Scientist: The target is a DUF3291 domain-containing protein from Hyellaceae, possibly just one domain of it. Where is the site?

Colleague: It spans the target's helical Q31 and N32, strand residues M1 and I37 to K40, and loop residues S33, N34, L36, E53, H89 and I90.

Scientist: The binder is a nanobody, and both chains are numbered sequentially, without an antibody scheme.

Target: MIASTTKYTLKEIPAFLRFAILSLKSIYQAQNSNGLIAIKIRVRDFRTLTVWESMEDMKAFRNSQAHFKALQVSDRLGFNQTHTWHTEHIPNWSEAIARINEKLAGNSQT

Starting nanobody: DVQLVESGGGLVQPGGSLRLSCAASESIFDIYAMAWYRQGPGEQRELVAVIRVNGGSNYADSVKGRFTISRDNAKNMVYLLMSNLRPEDTAVYYCNRRGADPWGQGTQVTVSS

Predicted structure:
């Protein structure tokens, strides 16, 4: 299984409604995607976690119409931090957050 | 934070039908691929059917054409419609996240011969 977690950071709060609408469309498309094993949303800190049967299935979703469009708008309003890894179980939030924080700390050191 | 509660089991005659239900009652923000398993007396737990988040499904050969798995993601519910039941379908039926802990109590299905 392939896990992917994303933390989104808004540069400005006033765009929240537009971000929320586009995010809901992307979430709906993810739910209809092939190979999705789990989707978890944490609204309070703008986190998503998805688990996929294969990297191919995850990449097909990332290149999808709604997700691609949401990314284009979100890059103007803020930025995404994403980490993807191989997993044998569906991660909980503590594990997913620890993994992306470890990646971000490593990137800062390089 | 997801509670798995199986229901809809009971006693039924051969050739009868039952509909099992599985509730995730705590959150609509967490949606999983789900499966039904069954365990007969003294047997290992066996996979019966799987359903993906998108509704795509697969069945064990022993139930193909008789059982139908379905889901409602808005209610976070998963169902198993069992038709043309046979005595060999007698088991405790479990709804689960593809073999992951924790497991529910299950629901007993008994097909009288």
């Amino acid at each position: 299984m392939i896990a992917s977690t994303t933390k989104y950071t808004l540069k400005e709060i006033p765009a929240f409604l537009r971000f929320a609408i586009l995010s809901l469309k992307s979430i709906y498309q993810a739910q209809n995607s092939n190979g999705l094993i789990a989707i978890k949303i944490r609204v309070r800190d703008f986190r998503t976690l998805t688990v996929w049967e294969s990297m191919e299935d995850m990449k097909a979703f990332r290149n999808s119409q709604a997700h691609f469009k949401a990314l284009q708008v979100s890059d103007r309003l803020g930025f995404n931090q994403t980490h993807t890894w191989h997993t044998e179980h569906i991660p909980n939030w503590s594990e997913a957050i620890a993994r992306i924080n470890e990646k971000l700390a490593g990137n800062s050191q390089t | 934070d997801v509670q798995l509660v199986e229901s809809g089991g009971g006693l039924v005659q051969p050739g009868g039908s039952l509909r099992l239900s599985c509730a995730a009652s705590e959150s609509i923000f967490d949606i999983y691929a789900m499966a039904w398993y069954r365990q007969g007396p003294g047997e290992q737990r066996e996979l019966v059917a799987v359903i993906r988040v998108n509704g795509g499904s697969n069945y064990a050969d022993s139930v193909k054409g008789r059982f139908t798995i379905s889901r409602d993601n808005a209610k976070n519910m998963v169902y198993l419609l069992m038709s043309n039941l046979r005595p060999e379908d007698t088991a405790v039926y479990y709804c689960n996240r593809r073999g992951a802990d924790p497991w529910g109590q299950g629901t007993q299905v008994t097909v009288s011969s």

Colleague: Its CDR1 runs along the target's strand, with F29, I31 and A33 making backbone hydrogen bonds to the target's I41, I39 and I37, while CDR2 meets the neighboring helix and loops. All structures and outcomes here come from a prediction model, and real binding may differ.

Scientist: What does V53I+G56K do, in CDR2?

Colleague: It gives a predicted gain and becomes the parent, the design that new mutants are built on and compared with. I53 keeps valine's packing against the target's Q31 and L36, and its extra carbon reaches A38. K56 hydrogen-bonds to the target's N34, where glycine had no steady contact. Either change could be responsible.

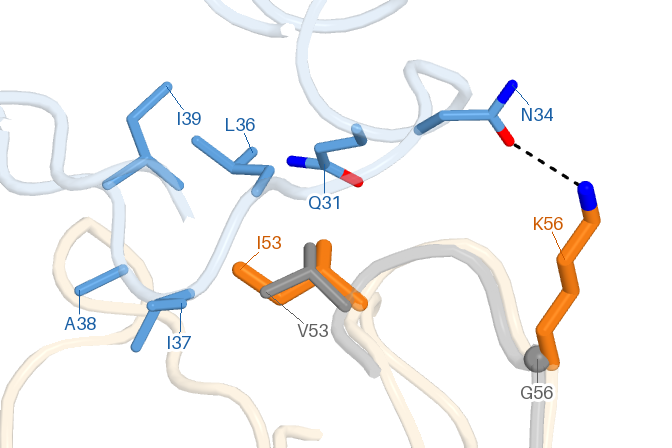
V53I+G56K beside the target's Q31, N34, L36 and A38, with old side chains gray, new ones orange and target residues blue. Only one of the repeated predictions is pictured each time, with dashes for its possible hydrogen bonds; a bond that most other predictions lack is treated as absent in the text.

Scientist: And I31F, in CDR1?

Colleague: A predicted loss. F31 keeps the backbone bond to the target's I39 but adds no packing. The binder's D30 gains a backbone bond to the target's Q31, and its R98 packs against I37, but F29 loses the target's I41 and D30 leaves K40. The ring may shift the loop without earning enough in this parent.

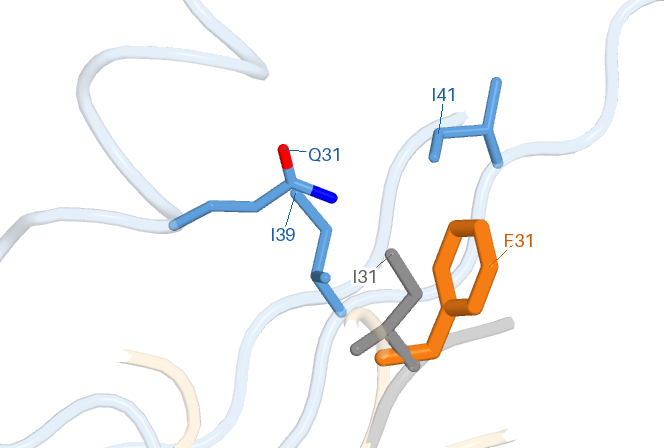
I31F with the target's Q31, I39 and I41.

Scientist: What about F29R+N54R?

Colleague: The predicted loss is large, and no reliable binding pose emerges. In the parent, N54 lies against the target's N32 and hydrogen-bonds with Q31, S33 and N34. Arginine may be too long for that niche, though F29 changes too.

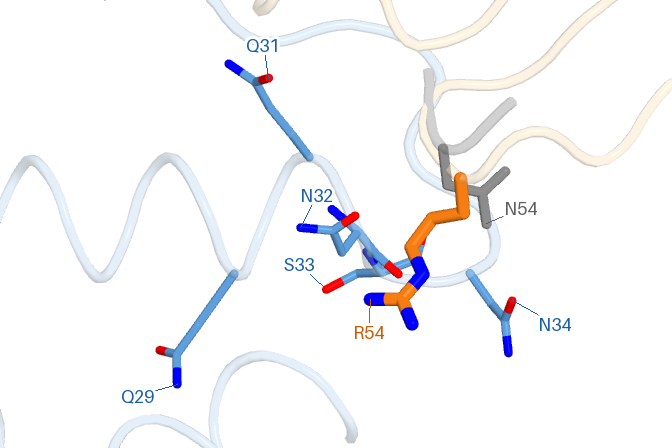
N54R laid onto the parent's pose, near the target's Q31 to N34.

Scientist: How does I53M fare?

Colleague: It brings a large predicted loss, leaving the nanobody's placement uncertain. Methionine is hydrophobic too, but its long, flexible chain may fit the target's Q31, L36 and A38 less snugly than isoleucine.

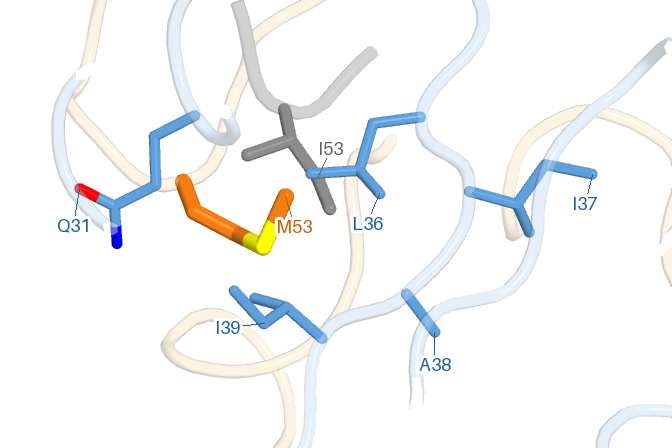
I53M with the target's Q31, L36 and A38.

Scientist: And F29Y+I31L+I53L?

Colleague: Another large predicted loss, with no dependable pose. These conservative changes touch two CDR1 residues that pair with the target's strand and the CDR2 residue against L36. This mutant cannot separate their effects.

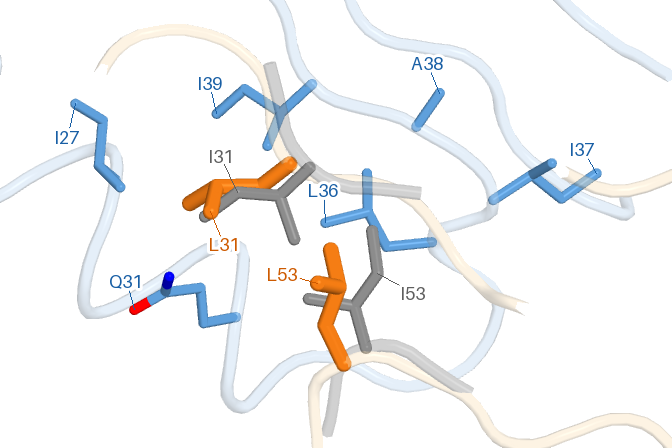
I31L and I53L with the target's I27, Q31 and L36 to I39.

Scientist: What does I53L do alone?

Colleague: It suffices for a large predicted loss, again without a trustworthy pose. Leucine matches isoleucine in size but branches farther from the backbone. Since valine and isoleucine both dock, the patch at the target's L36 seems to favor branching at the beta carbon.

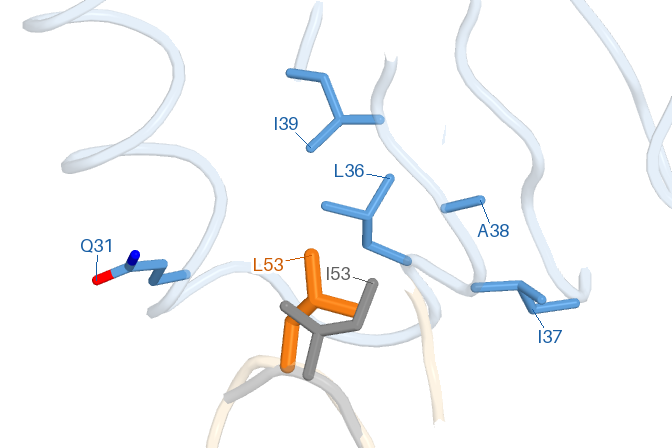
I53L with the target's Q31, L36 and A38.

Scientist: How about I31N+R98Y, which reaches into CDR3?

Colleague: The pair is a predicted loss. N31 adds a hydrogen bond to the backbone of the target's I39. Y98 packs against the target's I37 and E53, which arginine only grazed, and hydrogen-bonds to E53. CDR1 rearranges as with I31F, gaining the target's Q31 but releasing I41 and K40. The new contacts alone don't explain the result.

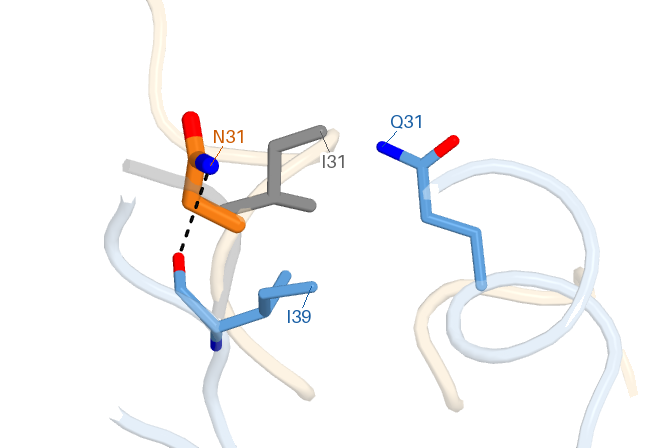
I31N with the target's Q31 and I39.

Scientist: And R52N, in CDR2?

Colleague: A large loss is predicted, and the model cannot place the binder confidently. R52 forms a salt bridge with the target's E53. Asparagine is neutral and probably too short to replace that link.

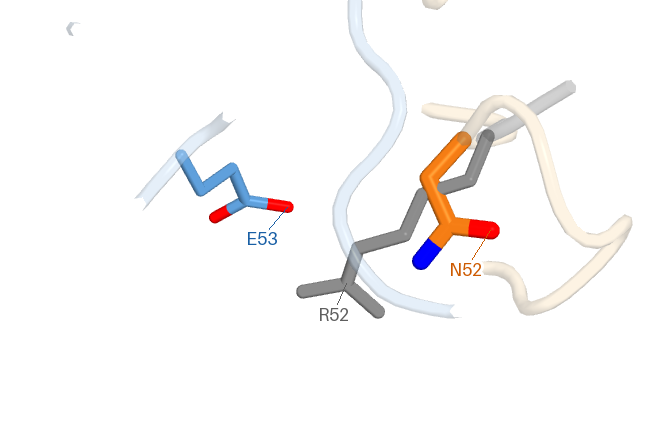
R52N laid onto the parent's pose, near the target's E53.

Scientist: What happens with E26Q+A33F+N54M?

Colleague: That is a large predicted loss, with no settled pose. The binder's E26 has no steady contact, but its A33 sits against the target's I37, where a ring could crowd the backbone pairing. Methionine also lacks N54's hydrogen-bonding amide. Either could matter.

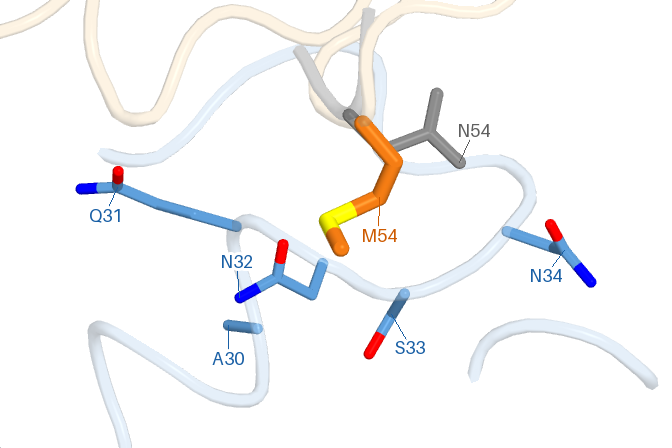
N54M laid onto the parent's pose, near the target's A30 to N34.

Scientist: And F29M+Y32E?

Colleague: It too shows a large predicted loss and no convincing pose. The binder's Y32 covers the target's A38 and I90, a nonpolar surface that probably suits glutamate poorly. F29M may contribute.

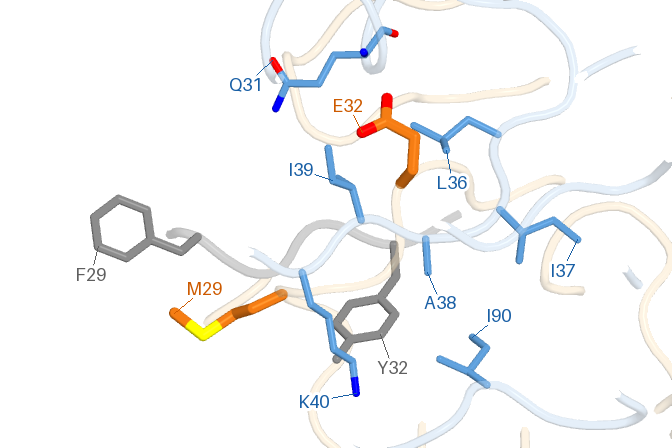
F29M+Y32E with the target's L36 to K40 and I90.

Scientist: What about R52Y+R98Y+D101E?

Colleague: This is a predicted gain, and the new parent. Y52 trades the salt bridge for packing and a hydrogen bond with the target's E53. Y98 bonds to the same glutamate and packs against I37. E101, like D101, makes no steady contact. In CDR1, F29 and I31 gain packing on the target's V43 and I39, respectively. The tyrosines plausibly help by combining a broad ring with a hydroxyl, though no change is isolated.

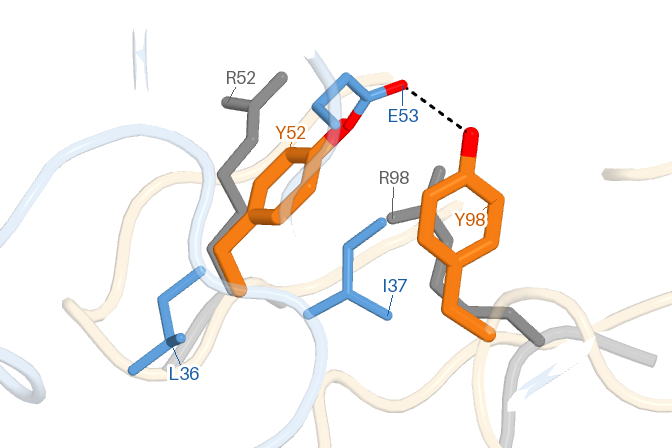
R52Y and R98Y with the target's L36, I37 and E53.

Scientist: How does Y98L compare?

Colleague: It causes a large predicted loss. Leucine still touches the target's I37, as Y52 now does, but the hydrogen bond from position 98 to the target's E53 disappears. Hydrophobic contact alone appears insufficient.

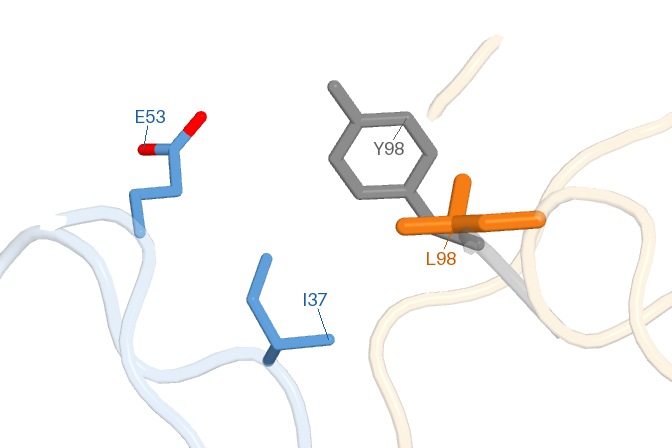
Y98L with the target's I37 and E53.

Scientist: And I31A?

Colleague: The prediction is essentially unchanged, so the parent stays. Alanine gives up packing against the target's I39 but keeps the backbone bond, while the binder's Y32 picks up K40. Isoleucine's bulk seems dispensable here.

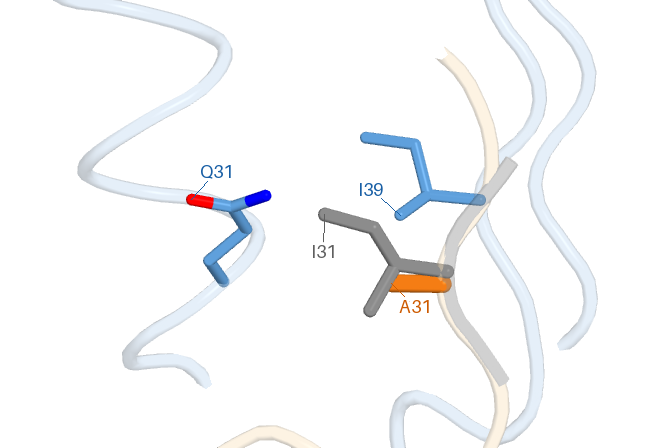
I31A with the target's Q31 and I39.

Scientist: What does Y52K do?

Colleague: It leads to a predicted loss. Lysine makes a salt bridge with the target's E53, and the binder's Y32 reaches K40, but the ring's packing goes, as does Y98's bond to E53. Pairing charges seems worth less than having both tyrosines there.

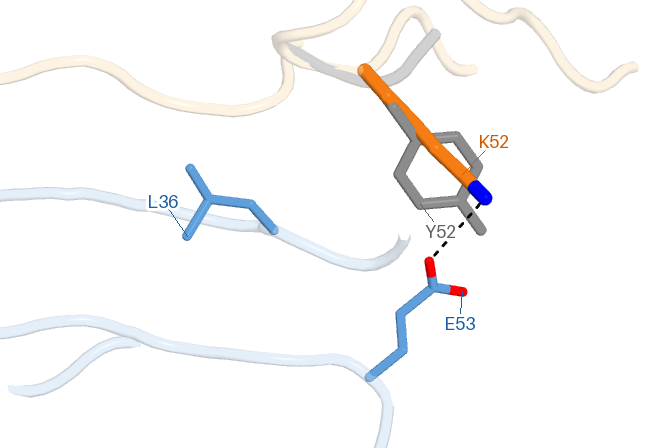
Y52K with the target's L36 and E53.

Scientist: And Y32E+N54V?

Colleague: Together they produce a large predicted loss. E32 only brushes the target's I37, A38 and I90. V54 still rests against the target's N32 and S33 but loses the hydrogen bonds to S33 and N34. The binder's F29 also lets go of I41 and V43. Both changes remove contacts, so either may be at fault.

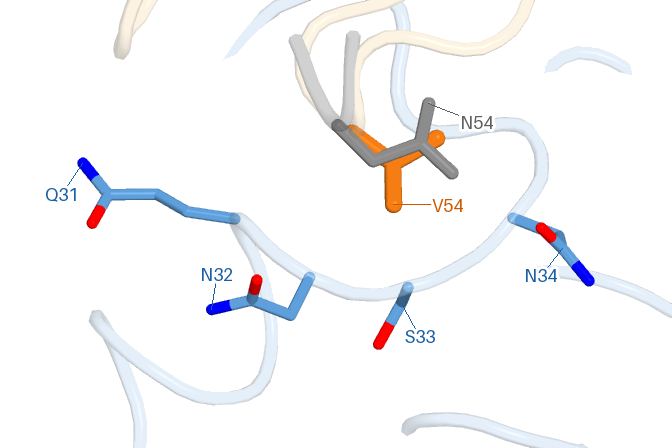
N54V with the target's Q31 to N34.

Scientist: How about A33G+Y52S?

Colleague: The model predicts a large loss and finds no firm pose. Glycine removes the methyl against the target's I37 and may loosen the backbone, while serine probably cannot reach the target's E53. Their shares are unknown.

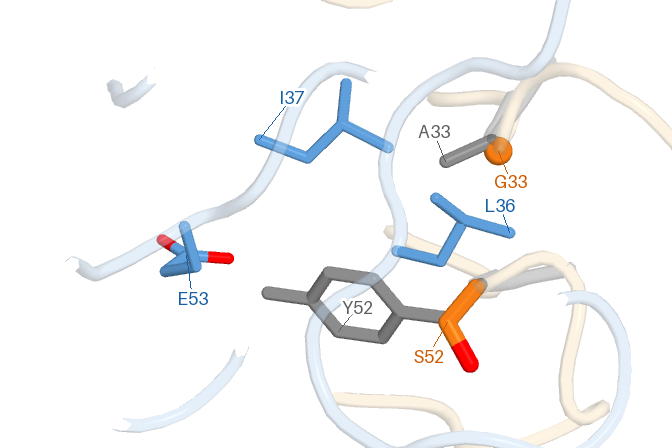
A33G+Y52S laid onto the parent's pose, near the target's L36, I37 and E53.

Scientist: What does I31F do in this parent?

Colleague: Here it is a predicted gain, and it is carried forward. F31 both bonds to and packs against the target's I39. The binder's D30, Y32 and Y98 gain contacts with the target's Q31, K40 and E53, respectively, while F29 releases I41 and V43. The earlier I31F mutant also lost I41, but lacked the ring's packing on I39. Perhaps the tyrosines at 52 and 98 seat the nanobody so that phenylalanine fits.

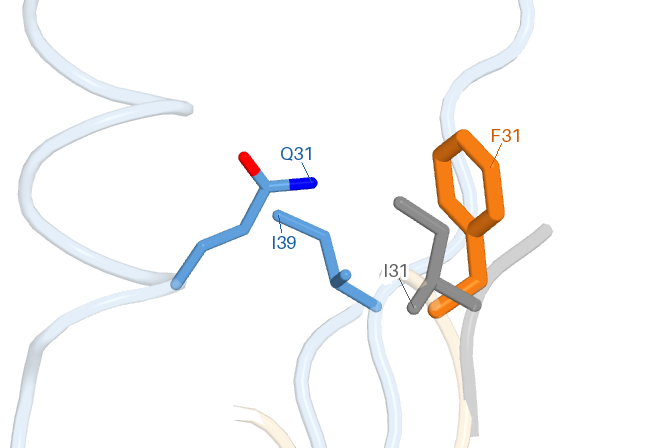
I31F with the target's Q31 and I39.

Scientist: And D30M?

Colleague: No appreciable change is predicted, and the parent keeps D30. Methionine retains the backbone bond to the target's Q31 and adds some packing there. A bond made through the backbone plausibly tolerates different side chains.

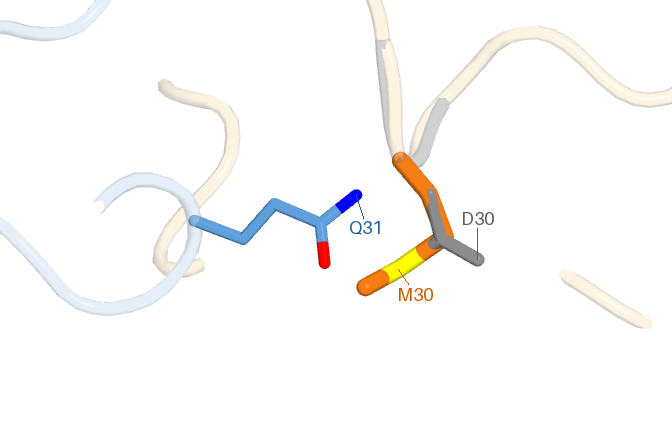
D30M with the target's Q31.

Scientist: What about D30N+Y32K?

Colleague: The result is a large predicted loss, without a credible pose. Since position 30 tolerates methionine, Y32K is the likelier cause, though it is not isolated. It removes the ring from the target's A38, K40 and I90 and would put a positive charge near K40.

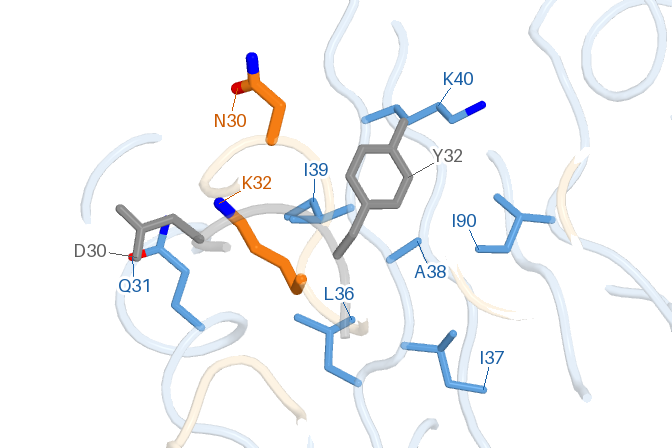
D30N+Y32K with the target's L36 to K40 and I90.

Scientist: Which design is best overall?

Colleague: The one carrying I31F+R52Y+V53I+G56K+R98Y+D101E, a large predicted gain over the start, with a confidently modelled interface.

Its sequence is: DVQLVESGGGLVQPGGSLRLSCAASESIFDFYAMAWYRQGPGEQRELVAVIYINGKSNYADSVKGRFTISRDNAKNMVYLLMSNLRPEDTAVYYCNRYGAEPWGQGTQVTVSS

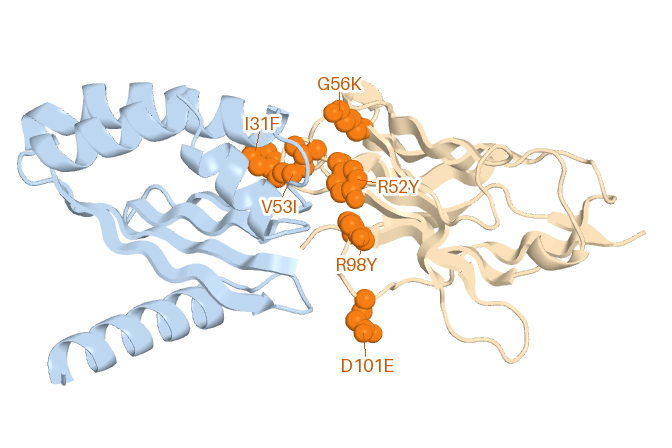
The final complex, with the target pale blue, the nanobody pale orange and side chains that differ from the start as orange spheres.

Scientist: So what does this target want from a binder?

Colleague: The predictions favor backbone pairing from binder positions 31 and 33 to the target's I39 and I37, with alanine at 33 and Y32 covering the target's A38, K40 and I90. They favor tyrosines at 52 and 98, both bonding to the target's E53, and phenylalanine at 31 in that setting. Binder position 53 suits a beta-branched hydrophobic residue against the target's L36, while N54 and K56 supply hydrogen bonds around its N34.

Avoid leucine or methionine at binder position 53, leucine at 98, and short side chains at 52, where lysine also falls behind tyrosine. Charges at 32 and replacements of A33 or N54 look unfavorable too, though that evidence comes only from combined changes.